Side-chain swaps in a minibinder against a YCII-related domain-containing protein

The target is a YCII-related domain-containing protein: MRYLLMIYNCERAEPSDPGFAEALARVNAFADELRRRAVLVAGDPVQDVHTATTVAVRDGRTLITDGPFVETHEHLGGYYVLDCRDLDEALELAARCPLAETGTIEVRPLAHVPGVDHSPAGAV

The starting binder is: SREEQERLLDELEELRRRFKRSRDEEEKAEIRTEIGVVMAKLVPGMTLFHPAMARANAPSAEAMVEWLKRYLRQNGYDDLLRRLEQ

All structures and effects on binding described here are computed, not measured.

1. The V37Y, R55E and N57S variant is predicted to engage the target less strongly than the starting binder, which remains the template, or best design so far. In the template, binder V37 rests on target F20 and A21, R55 forms a salt bridge with target D44, and N57 grazes target R35. A glutamate could repel D44, but the variant cannot be placed reliably, so the cause is uncertain.

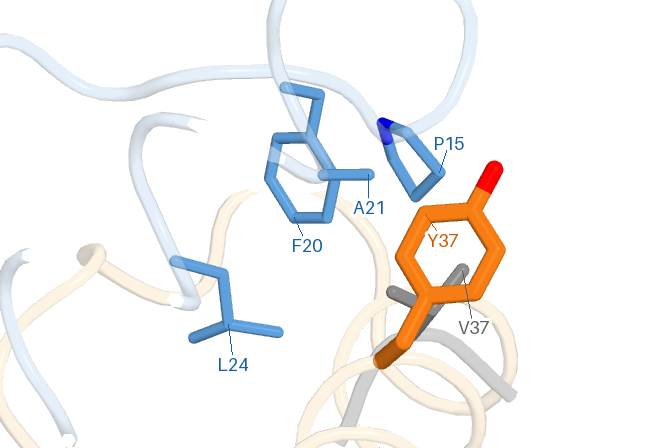
V37Y near target P15, F20, A21 and L24, with the old side chain gray, the new one orange and target residues blue. Each close-up shows one of several predicted models, with close polar atoms joined by dashes; some don't hold up in repeat predictions, and the text doesn't count them.

2. The computed verdict on L48K, F49W and A58T is reduced binding. Before the swaps, binder L48 lies against target A13, F20 and L24, F49 against a patch including target P45 and Y80, and A58 against target R35. No dependable bound structure emerges, although a charged lysine seems ill suited to leucine's nonpolar surroundings.

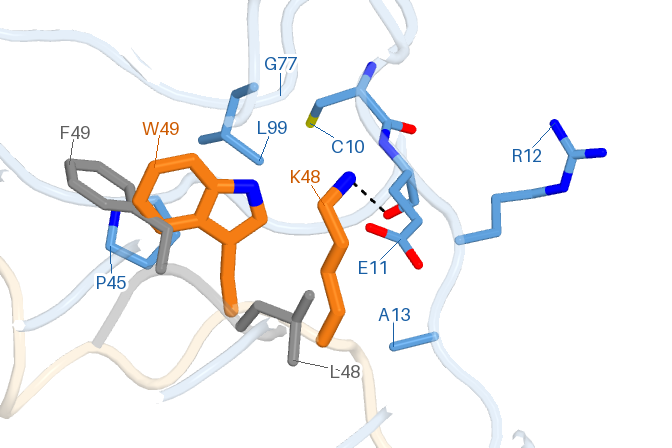
L48K and F49W, with target residues including R12, A13, P45 and L99.

3. Once F49Y and R55F are in the sequence, predicted affinity is much higher, and this variant becomes the template. The binder shifts: its ring at 49 leaves target D44, Y79 and Y80 for I7, N9, G77 and L99, and hydrogen bonds to N9. Binder position 55 trades its salt bridge for packing against target N28, A31 and D32, keeping its backbone bond to R35. Either aromatic side chain, or the new seating, could account for the gain.

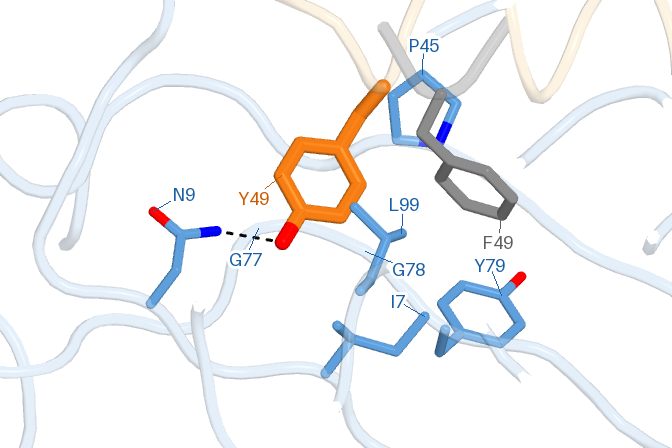
F49Y, with target residues including I7, N9, P45 and L99.

4. Modelled binding with M53I and A56S worsens sharply. Binder I53 retains methionine's contacts with target G43, D44, P45 and Y80 and adds I7, G78 and L99, while S56 gains a hydrogen bond to target Y80. However, binder Y49 loses target P45 and G78, and H50 loses its bond to target Q47. The added contacts may come at the expense of neighbouring ones.

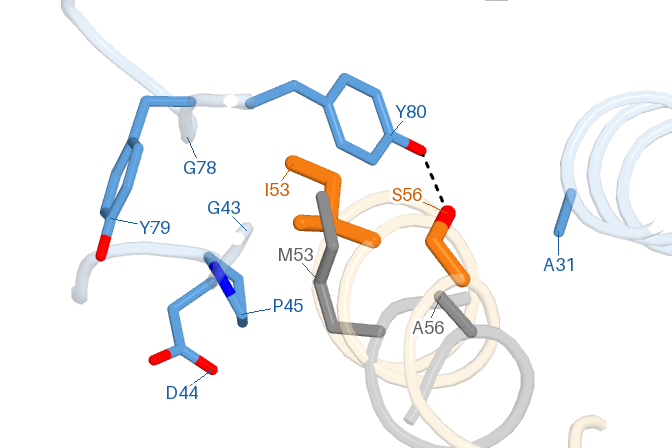
M53I and A56S, with target residues including G43, D44, P45 and Y80.

5. According to the structural model, K41L, L48W and N75V decrease binding. Binder position 41 still meets target P15, while the larger W48 leaves target L24 and reaches L99 and T102. Binder V75 cannot reproduce asparagine's hydrogen bond to target Q47, and H50 loses its bond there too. These losses may outweigh new bonds from binder A29 and R32 to target N28.

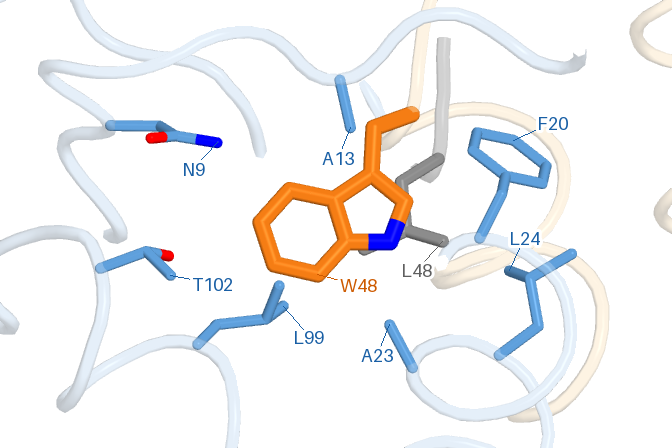
L48W, with target residues including F20, A23, L24, L99 and T102.

6. P51I, M53F and A58G in the binder are expected to raise affinity, and all three enter the template. Binder I51 keeps proline's contact with target L24, F53 adds target G78 to methionine's contacts, and G58 only brushes target R35. Binder A29 and R32 gain bonds to target N28, while the bonds to target N9 and from binder H50 to target Q47 disappear. A flat ring plausibly suits the surface around target G43 and P45, but its contribution is not isolated.

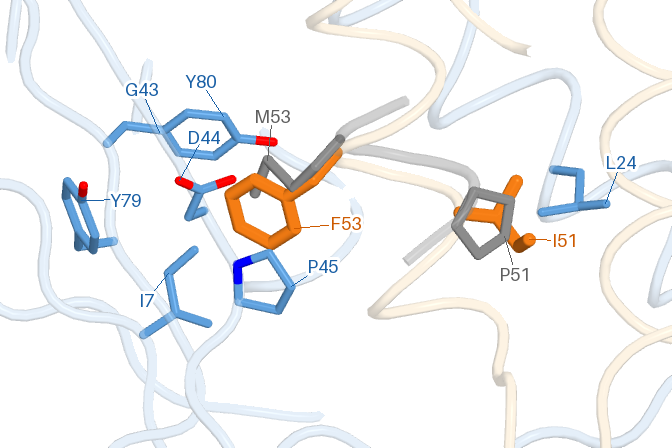
M53F and P51I, with target residues including L24, G43, P45 and Y80.

7. The A40L, L48I and F53Y variant is predicted to engage the target far less strongly than the template. Binder L40 exchanges target P15 for L24, and I48 loses target A13 and A23. Binder Y53 gains hydrogen bonds to the target backbone at D44 and Y79, but Y49 loses its own to target G77 and G78. The new polar contacts apparently fail to offset the disturbed fit.

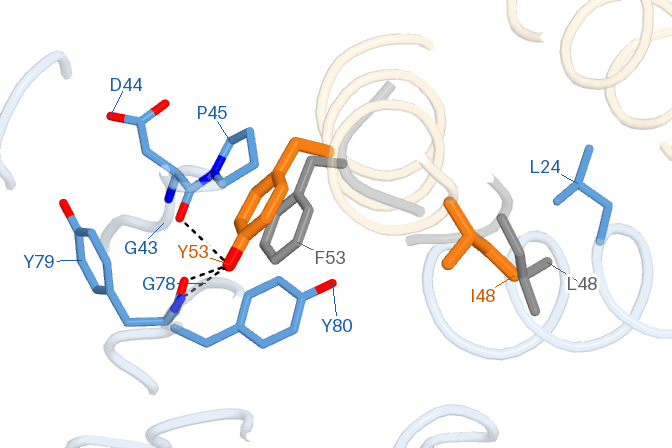
F53Y and L48I, with target residues including L24, D44, Y79 and Y80.

8. The computed verdict on I51L, A52W and P59R is greatly reduced binding. Binder positions 51 and 59 keep their partners, target L24 and R35. Where binder A52 touches only target V27, tryptophan also reaches F30, Y80, C97 and L99, and the backbone bond to target R35 moves from binder A56 to G58. The bulky ring may displace this segment, and binder R59 may repel target R35.

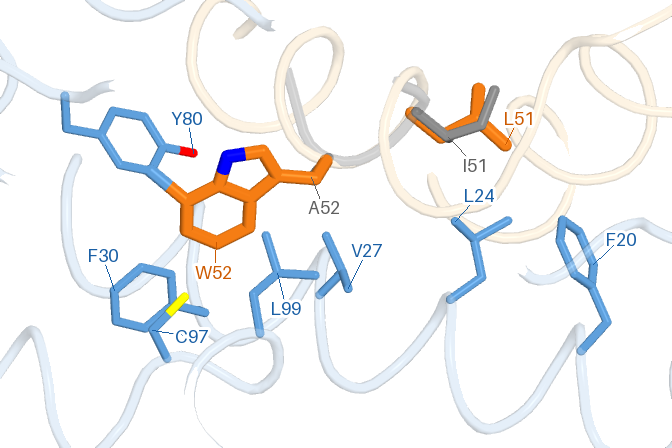
A52W and I51L, with target residues including L24, V27, F30 and Y80.

9. Once E30Q is in the sequence, predicted affinity is essentially unchanged, and the template stays as it is. Neither side chain makes a lasting contact with the target, which probably explains why removing the charge matters so little.

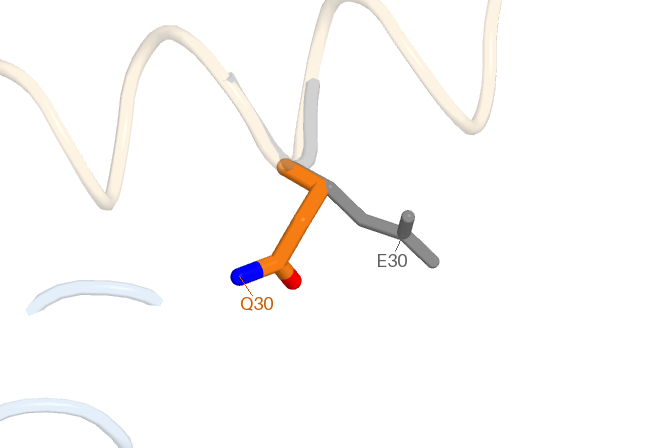
E30Q, with no target residue near enough to draw.

10. Modelled binding with R32L worsens markedly. Binder R32 forms a salt bridge with target D32 and a hydrogen bond to N28, whereas leucine merely skims N28. Binder T33 also loses its bond to target N28, and Y49 loses its hold on target G77. This lone swap suggests that arginine's polar contacts are worth more than any repulsion from nearby target R35.

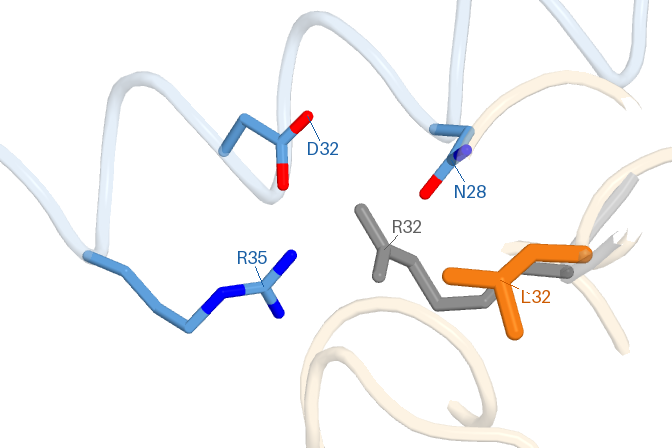
R32L beside target N28, D32 and R35.

11. According to the structural model, T47I and F53N greatly decrease binding. Binder position 47 stays against target R12. Binder N53 bonds to the backbone of target G43 and touches P45, but gives up the ring's packing with G43, D44, G78 and Y80, and binder W67 loses target P45. Loss of broad aromatic coverage is the likelier cause, though the swaps are not separated.

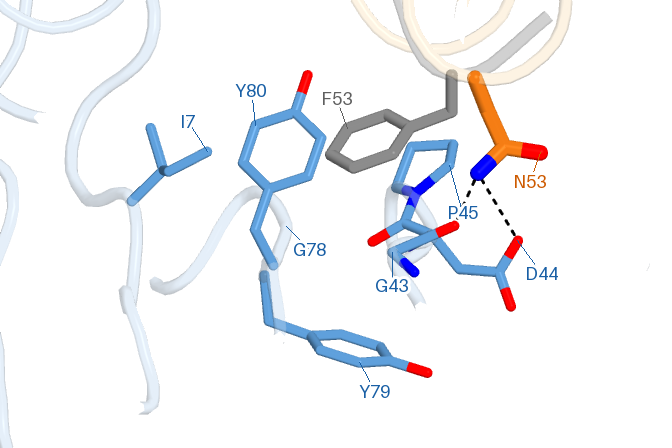
F53N, with target residues including G43, D44, P45 and Y80.

12. G36F and I51T in the binder are expected to lower affinity substantially. In the template, binder G36 just reaches target L24 and I51 sits against it. The variant has no trustworthy placement, so crowding by phenylalanine and poorer nonpolar packing by threonine remain conjectures.

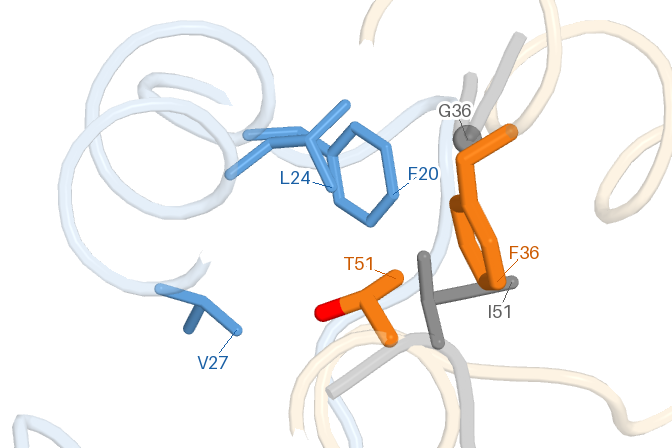
I51T and G36F near target F20, L24 and V27.

13. The E4R variant is predicted to engage the target about as strongly as the template and is not carried forward. Position 4, in the binder's first helix, has no persistent target contact with either charge.

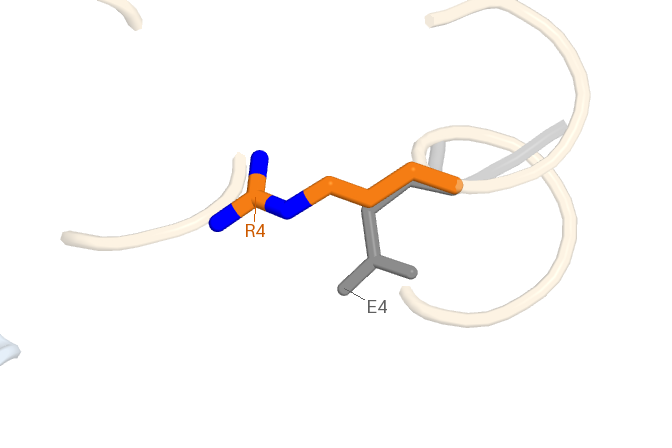
E4R, with no target residue near enough to draw.

14. The computed verdict on L48R, I51F and A56S is reduced binding. Binder R48 keeps target A13 but loses A23, L24 and V27. Binder F51 still meets target L24 and S56 again bonds to target Y80, while Y49 loses its bonds to the target backbone. As in step 2, a charge at 48 seems a poor match for a nonpolar surface.

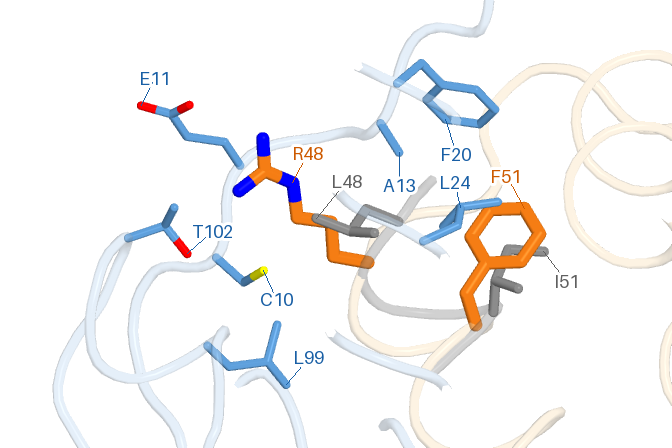
L48R and I51F, with target residues including A13, F20 and L24.

15. Once S60T is in the sequence, predicted affinity is higher, and the swap joins the template. Neither residue in this binder loop holds a stable contact with the target, and binder R32 loses its hydrogen bond to target N28. The contacts do not explain the gain.

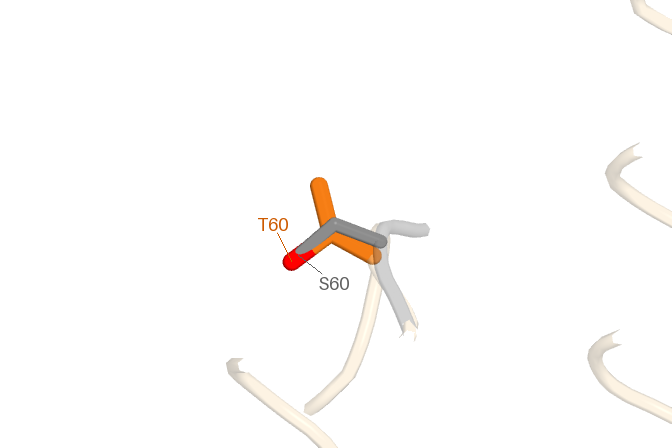
S60T, with no target residue near enough to draw.

16. Modelled binding with F53L and F55M worsens considerably. Binder position 53 loses target G78 and Y79, position 55 loses target L24, and T33 no longer bonds to target N28. Both replacements are hydrophobic, so the size and flatness of one or both rings probably matter.

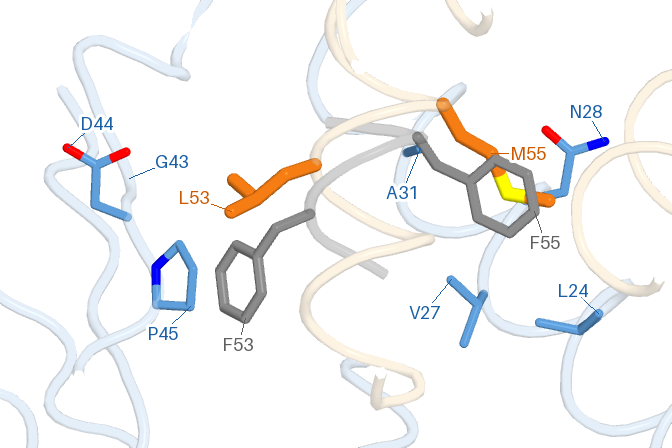
F53L and F55M, with target residues including L24, V27, N28 and P45.

17. According to the structural model, L48M and G58Y greatly decrease binding. Binder M48 keeps target L24 and gains F20 but leaves A13, A23 and V27. Binder Y58 reaches target V124, and W67 loses target P45. Methionine may fit less snugly than leucine, or the loop may favor a small residue at 58.

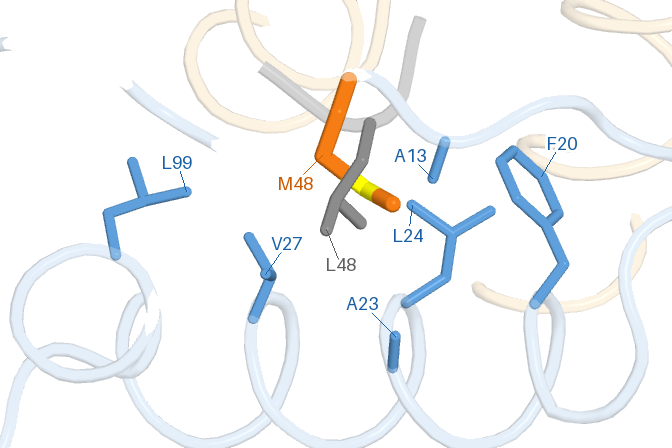
L48M, with target residues including A13, F20, A23, L24 and V27.

18. F55M, P59V and Q74E in the binder are expected to lower affinity steeply. In the template, binder F55 covers target L24, V27 and N28, P59 leans on target R35, and Q74 lightly touches target Q47. The variant's bound position is too uncertain to interpret, although it shares F55M with the much weaker prediction of step 16.

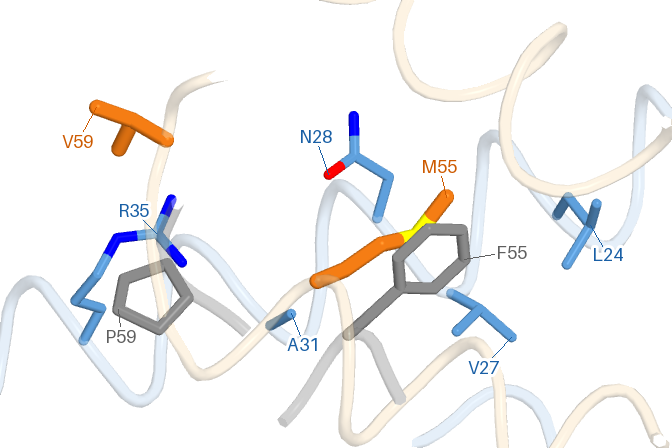
F55M and P59V, with target residues including L24, V27, N28 and R35.

The best design is the template from step 15, which carries F49Y, P51I, M53F, R55F, A58G and S60T and is predicted to bind far better than the starting binder: SREEQERLLDELEELRRRFKRSRDEEEKAEIRTEIGVVMAKLVPGMTLYHIAFAFANGPTAEAMVEWLKRYLRQNGYDDLLRRLEQ

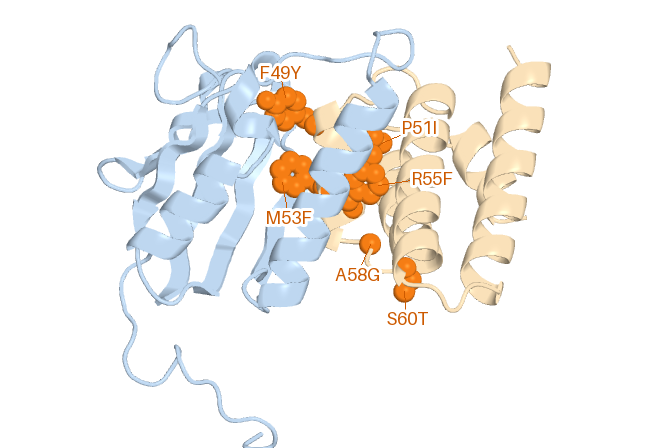
The final complex, with the target pale blue, the binder pale orange and side chains that differ from the start as orange spheres.

The predictions favor an interface built on the binder's third helix, with aromatic side chains at three positions. In the confidently modelled final complex, binder Y49 meets target I7, C10 and L99, F53 spans target G43 to P45 and G78 to Y80, and F55 covers target L24, V27 and N28. Nonpolar binder L48, I51 and a small A52 complete the packing around target L24 and V27. Most of these preferences are inferred from combined swaps.

Lone swaps support arginine at binder 32, paired with target D32, and threonine at 60, for reasons unknown. Hydrogen bonds also link binder T33 to target N28, binder N57 and W67 to target D44, binder N75 to target Q47, and the binder backbone at 55 and 56 to target R35.

The predictions disfavor variants that replace binder L48, exchange F53 or F55 for nonaromatic residues, add a hydroxyl at 53, or put large rings at 36, 52 or 58. Extra contacts alone are a poor guide, since several variants gain them, lose established ones and are predicted to bind more weakly.